A nanobody against the bacterial toxin YafO

Our starting design was a nanobody that rested against the bacterial toxin YafO mainly through its CDR3 loop, with support from the framework. The structures were computed rather than measured, as was every verdict on whether a mutation helped, hurt or made no difference.

The target sequence: MIRVFTSKLLVEALTPEERQALIADFKQYKAGILPAAFGKDVPYDHAFNLDVIKQEQVRHIHLAESSVGFPVLLTQMKRTSDTHLAYCRGFRNDNCYLLMAILQPNAHQLARSNQVMYQLGVMAQLFRQKF

The starting nanobody: QVQLVETGGGLVQAGGSLRLSCAASGNTSYIDKMGWYRQAPGKQRELVAAITRGGNTNYADSVQGRFTISRDNAKNAVYLQMNSLTPEDTAVYFCNADVADDPGELFFEQYWGQGTQVTVSS

Predicted starting complex, target first:
């Protein structure tokens, strides 16, 4: 049984319907069912990423930019976009996850911002200290 | 953890009214937003109305002016008064709550009730 939390940032950025749909997709994803909206899922582990991002194991999922989702035949690793869901797993409780932010537009450019990434790193750190 | 229980659903003729109630129990100290969603057969779940701890409301366009959401913070309960019902309002109605992890309100978890059926006959 997994537990999914959202940051205050996401609560303020999404309508209740959008948040409910995202959480449902994320729970299905972690139960082994790849949603049409979800693509490539990788950590932020490049040399330019801040240490806190790497230490807290912040990851991102590429999100489909159309309502239809990614093409069904495309493998997950080939499903790329410039809209990314940043998230992390709990430290003590490996069934807990925090959805932190949707980086858009130009998520790759936003991920090079130390201000943006520091906020995500601190969120992940606080979450993982509690969970 | 929080548990949500809906009551008040049923069968009603078009033009009629129903009042739904939802009571929260368990670790309820930090419930922030509560609301109602509905799901008709073959459709996705959609927001009907939401209300914050401070009383700010948000309604779907299709129910604006006919439905009223209200909240009793002391009882951790939310209510939906549904007037001028039409067959398009037929659905299972689910109570929803956002619960903050602590007074800091940094991390939020959604909770859902089991749903109550509302059927509006013509």
């Amino acid at each position: 049984m997994i537990r999914v939390f959202t940051s205050k940032l996401l609560v303020e950025a999404l309508t209740p319907e959008e948040r409910q749909a995202l959480i449902a997709d994320f729970k299905q994803y972690k139960a082994g069912i790849l949603p049409a909206a979800f693509g490539k899922d990788v950590p932020y582990d490049h040399a330019f990423n801040l240490d806190v991002i790497k230490q807290e194991q912040v990851r991102h999922i590429h999100l489909a930019e159309s309502s239809v989702g990614f093409p069904v035949l495309l493998t997950q690793m080939k499903r790329t976009s410039d809209t990314h869901l940043a998230y992390c797993r709990g430290f003590r409780n490996d069934n807990c996850y925090l959805l932190m932010a949707i980086l858009q537009p130009n998520a790759h450019q936003l991920a090079r911002s130390n201000q943006v990434m520091y906020q995500l790193g601190v969120m992940a750190q606080l979450f993982r200290q509690k969970f | 953890q929080v548990q949500l229980v809906e009551t008040g659903g049923g069968l009603v003729q078009a033009g009629g009214s129903l009042r739904l109630s939802c009571a929260a129990s368990g670790n309820t100290s930090y419930i922030d937003k509560m609301g109602w969603y509905r799901q008709a057969p073959g459709k996705q779940r959609e927001l009907v109305a939401a209300i914050t701890r401070g009383g700010n409301t948000n309604y779907a366009d299709s129910v604006q002016g006919r439905f009223t959401i209200s909240r009793d913070n002391a009882k951790n309960a939310v209510y939906l008064q549904m007037n001028s019902l039409t067959p398009e309002d037929t659905a299972v109605y689910f109570c929803n709550a956002d619960v903050a992890d602590d007074p800091g309100e940094l991390f939020f978890e959604q909770y859902w009730g089991q749903g109550t059926q509302v059927t509006v006959s013509s």

Numbering runs sequentially along each chain, without an antibody scheme. In CDR3, Phe107 lay on a hydrophobic patch of the target, and Phe108 made a backbone hydrogen bond with target Thr6. Around them were salt bridges, from Asp98 to target Arg19, Asp101 and Asp102 to target Lys130, and Glu109 to target Arg3. The framework met the target helix carrying Pro16, Glu17 and Gln20. Every mutation was on the nanobody, and each mutant was compared with the parent sequence, meaning the best design so far.

The first mutant was D102H/F107R. Asp102 had paired with target Lys130, and Phe107 had touched target Phe5, Leu98, Leu126 and Phe127. Predicted binding was far weaker. The mutant could not be placed reliably, so we had no new contacts to inspect, but a charge probably suited that oily patch poorly.

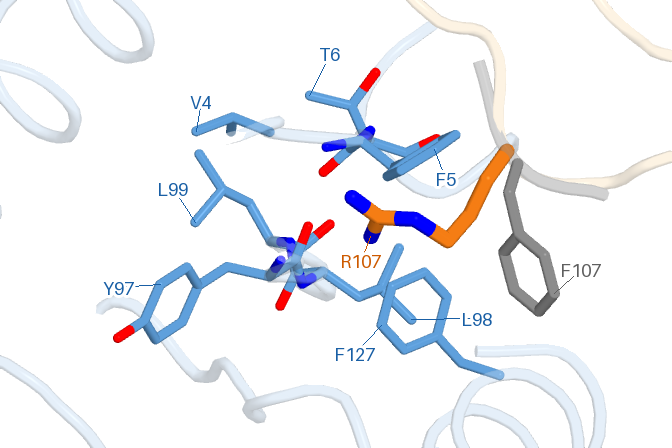
F107R laid onto the earlier pose near target Phe5, Leu98 and Phe127, with the old side chain gray, the new one orange and the target's residues blue. These views use one predicted model apiece and draw its polar contacts as dashes; the text goes by what most predictions agree on, which may be fewer bonds.

Next came D98F/E109Y, replacing the acids paired with target Arg19 and Arg3. This was predicted to diminish binding. Phe98 leaned on target Arg19 and Ile23, and Tyr109 on target Arg3, Val4 and Phe5. Apparently the new packing did not repay the lost salt bridges.

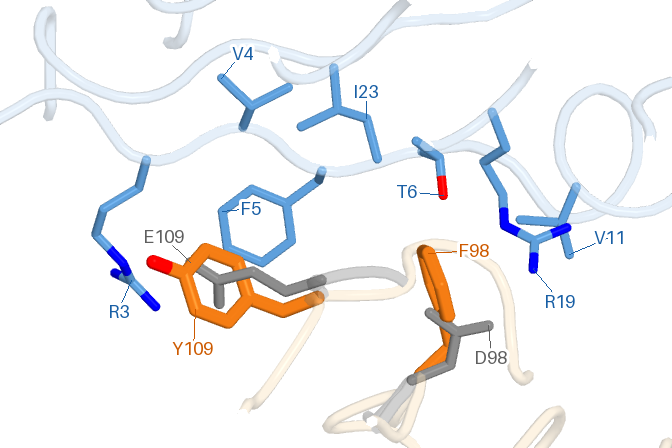
D98F/E109Y with target Arg3, Phe5, Arg19 and Ile23.

D98E/F108Y changed the partner of target Arg19 and the ring lying against target Lys8 and Val11. Predicted binding was improved, and this became the parent sequence. Both new residues kept their predecessors' contacts, which therefore offered no clear explanation.

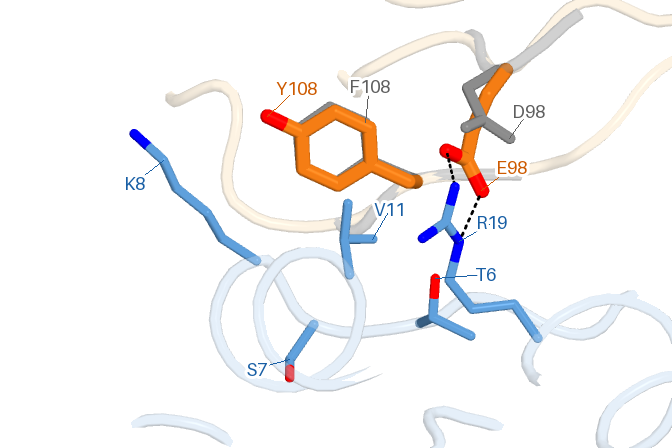
D98E/F108Y with target Thr6, Lys8, Val11 and Arg19.

F107L/Y108I put aliphatic side chains where rings had covered the hydrophobic patch and target Lys8 and Val11. The pair was predicted to be highly deleterious. Leu107 kept only target Leu98 and Phe127, while Ile108 held the backbone bond but lost target Lys8. The smaller groups probably covered too little surface.

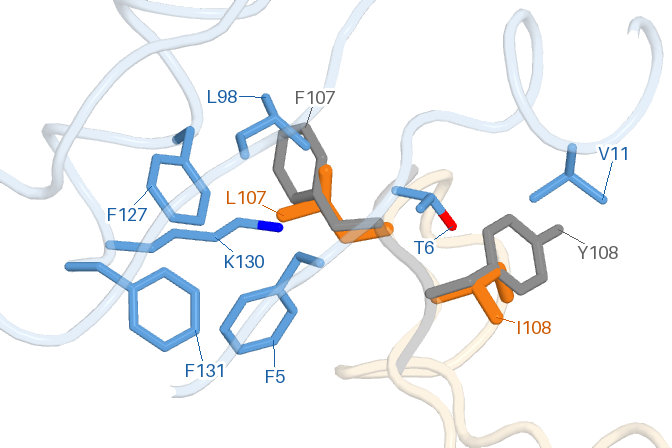
F107L/Y108I with target Phe5, Val11, Leu98 and Phe127.

In D101W/F107L, the same leucine came with a tryptophan in place of an aspartate paired with target Lys130. Predicted binding was sharply reduced. Trp101 found target Phe5 and Phe131, but the salt bridge was gone, and Leu107 again missed target Phe5 and Leu126. Either loss could have contributed.

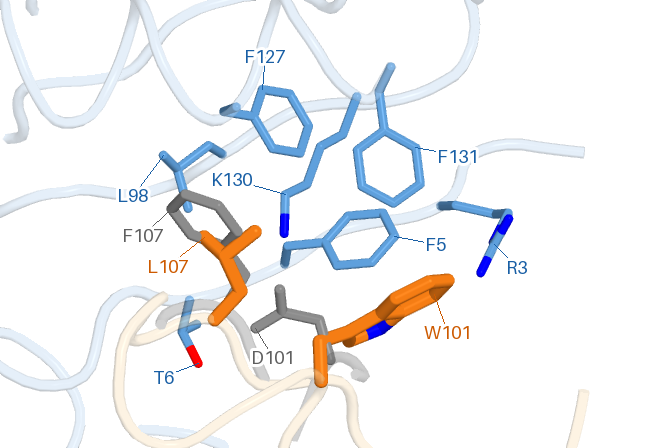
D101W/F107L with target Phe5, Leu98, Lys130 and Phe131.

Then came L106P/Q110T. Leu106 had shared a backbone hydrogen bond with target Lys8, and Gln110 by now touched target Ile23. These mutations were predicted to boost binding, and both joined the parent sequence. Thr110 packed against target Gln20 and hydrogen-bonded to it, while Pro106 only grazed target Lys8. Nearby, Glu105 gained contacts with target Leu126 and Lys130. The new hydrogen bond may have helped, or proline may have stiffened the loop in a useful shape.

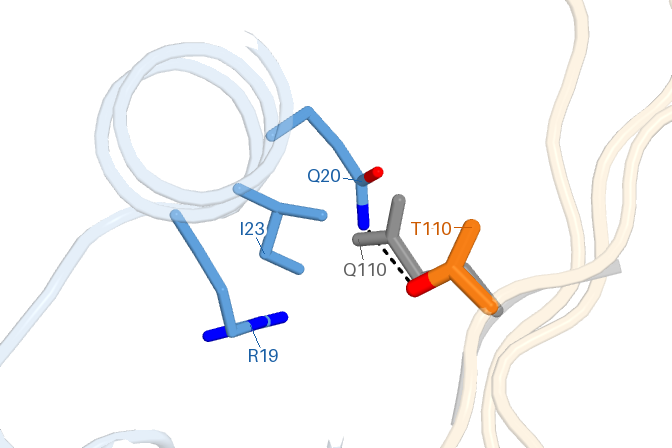
Q110T with target Arg19, Gln20 and Ile23.

D101K/Y108F reversed a charge facing target Lys130 and removed the hydroxyl from the ring on target Lys8 and Val11. Predicted binding was weaker. Phe108 kept the tyrosine's contacts, whereas Lys101 gave up the salt bridge and touched target Phe131, making the charge reversal the likelier cause.

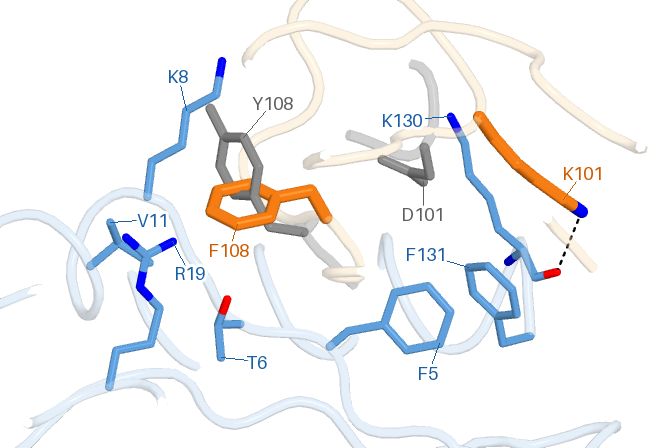
D101K/Y108F with target Lys8, Val11, Lys130 and Phe131.

D101E/E105L lengthened the acid paired with target Lys130 and replaced Glu105, which had touched target Leu126 and made a backbone hydrogen bond with that lysine. The result was predicted to be damaging. Glu101 switched to target Arg3, and Leu105 simply rested on target Lys130. Length may thus matter as well as charge at 101, although the change at 105 could equally have been responsible.

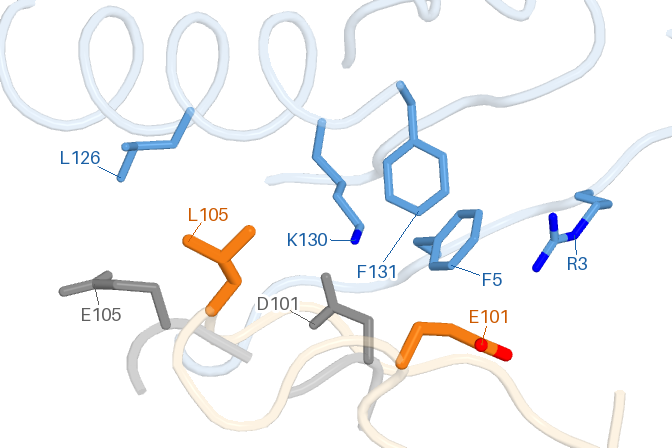
D101E/E105L with target Arg3, Leu126 and Lys130.

With D101Y/Y108R, we returned to the residues facing target Lys130 and target Lys8 and Val11. Predicted binding was reduced. Tyr101 hydrogen-bonded to target Arg3 and lay against target Phe5, Lys130 and Phe131, while Arg108 kept only the backbone bond. Those gains seemingly fell short of replacing a salt bridge and a well-seated ring.

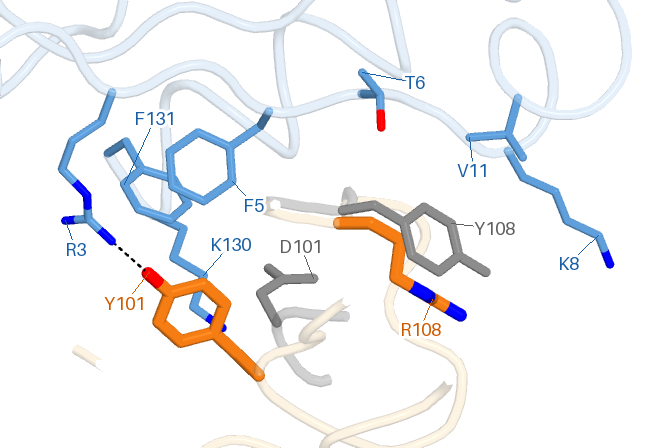
D101Y/Y108R with target Arg3, Lys8, Val11 and Lys130.

F107N/Y108S made both ring positions small and polar. Phe107 by now also reached target Met123 and Lys130, and Tyr108 still covered target Lys8 and Val11. This was predicted to diminish binding greatly. Asn107 touched only target Leu98, and Ser108 only target Thr6, where an extra hydrogen bond apparently could not offset the lost hydrophobic contact.

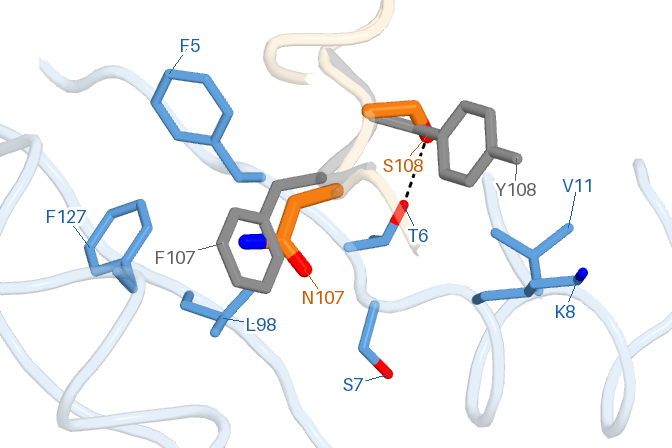
F107N/Y108S with target Phe5, Thr6, Val11 and Leu98.

D32Y/K33T took us to CDR1. Asp32 had no lasting contact, and Lys33 touched target Pro16 while sitting close to target Arg19. The mutations were predicted to be beneficial and were carried into the parent sequence. Tyr32 settled against target Val11, and Thr33 hydrogen-bonded to target Arg19. Both the added packing and the relief of repulsion between positive charges were plausible reasons.

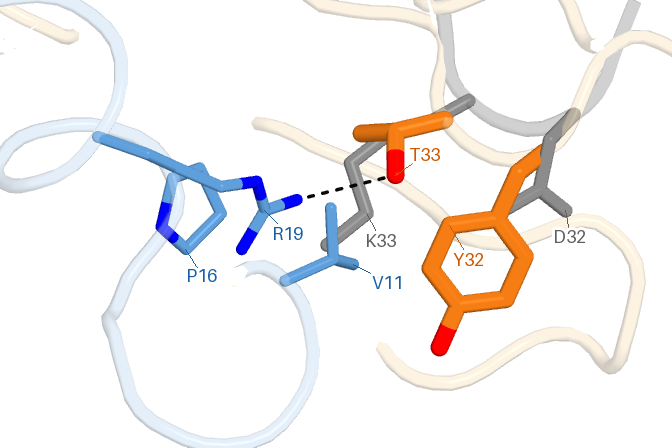
D32Y/K33T with target Val11, Pro16 and Arg19.

F107T/Y108F altered the ring on the hydrophobic patch and its neighbor on target Lys8 and Val11. Predicted binding was much weaker. Phe108 preserved the contacts at its position, but Thr107 reached only target Leu98, which pointed to the uncovered patch as the main cost.

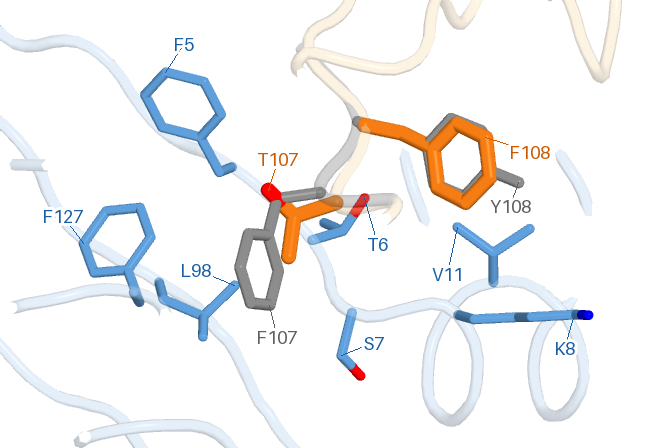
F107T/Y108F with target Phe5, Lys8, Leu98 and Phe127.

In E98R/Y108L, the outgoing glutamate had paired with target Arg19 and hydrogen-bonded to target Gln20, and the tyrosine had lain on target Lys8 and Val11. The combination was predicted to be severely damaging. Arg98 sat against target Arg19, probably turning attraction into repulsion, and Leu108 retained just the backbone bond.

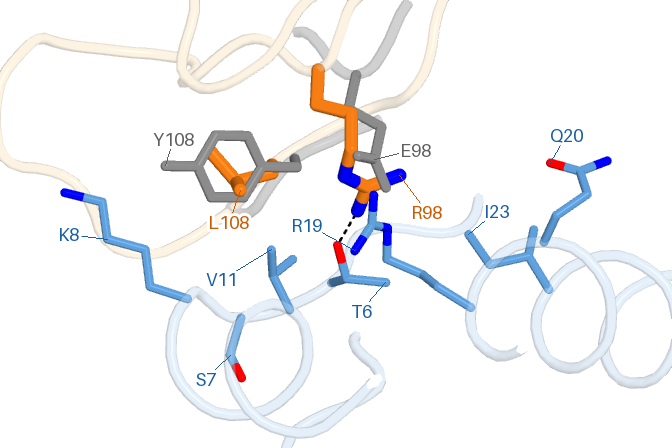
E98R/Y108L with target Lys8, Val11, Arg19 and Gln20.

F107L/E109V replaced the ring on the patch and the glutamate that met target Arg3 and Phe5. Predicted binding was greatly reduced. Neither new residue held a stable contact, the nanobody shifted, and both salt bridges to target Lys130 disappeared. This stretch of CDR3 may therefore anchor the whole pose.

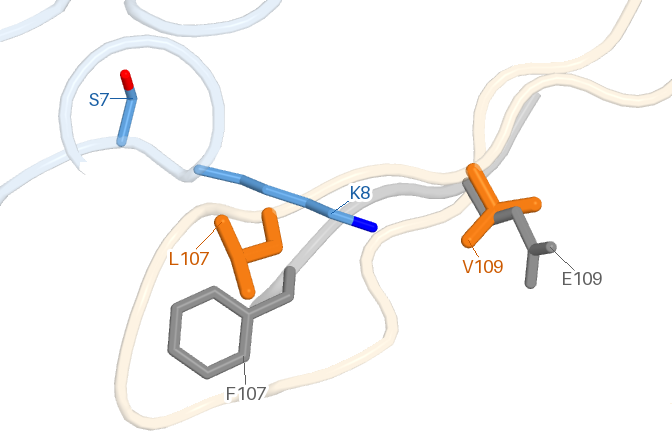
F107L/E109V near target Ser7 and Lys8, with the old binder laid onto the new pose.

F107M/Y108S put a flexible hydrophobic chain at the patch and a serine in place of the ring on target Lys8 and Val11. It was predicted to be strongly deleterious. Met107 reached only target Leu98 and Phe127, and Ser108 only target Thr6. Neither seemed able to stand in for a broad, flat ring.

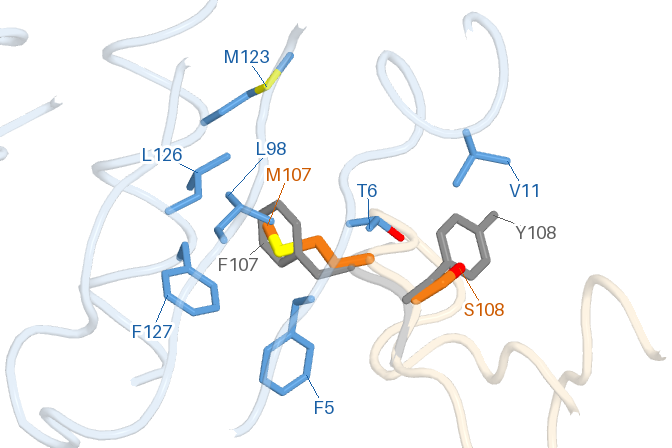
F107M/Y108S with target Thr6, Val11, Leu98 and Phe127.

The best design overall carried D32Y/K33T/D98E/L106P/F108Y/Q110T. Its interface was modelled with confidence, and its predicted binding was far stronger than that of the starting design.

The final nanobody: QVQLVETGGGLVQAGGSLRLSCAASGNTSYIYTMGWYRQAPGKQRELVAAITRGGNTNYADSVQGRFTISRDNAKNAVYLQMNSLTPEDTAVYFCNAEVADDPGEPFYETYWGQGTQVTVSS

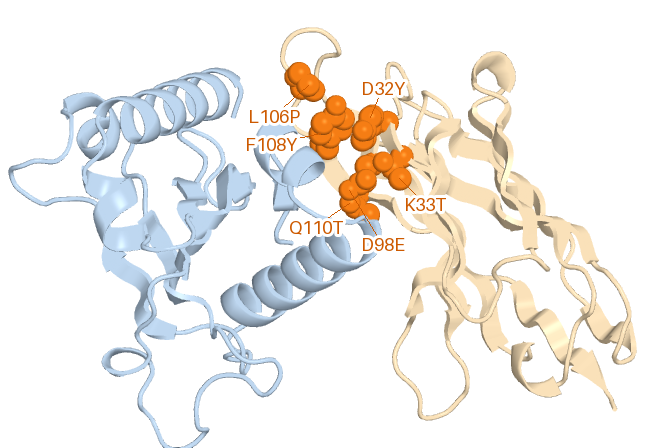
The final complex, with the target pale blue, the nanobody pale orange and the side chains that differ from the start as orange spheres.

So what does YafO want from a binder? Mutations always came in pairs, so any single residue's role is an inference. Most consistently, the predictions favored phenylalanine at 107, spread across the target patch around Phe5, Leu98, Leu126 and Phe127. Beside it they favored an aromatic ring at 108, covering target Lys8 and Val11 while the backbone bonded to target Thr6.

Around that core, they favored acids facing the target's positive charges: Glu98 for target Arg19, Asp101 and Asp102 for target Lys130, and Glu109 for target Arg3. At the edges, they preferred proline at 106, tyrosine at 32, and small hydrogen-bonding threonines at 33 and 110. They argued against shrinking or charging the central ring positions, trading salt bridges for aromatic bulk, and placing a positive charge beside target Arg19 or Lys130.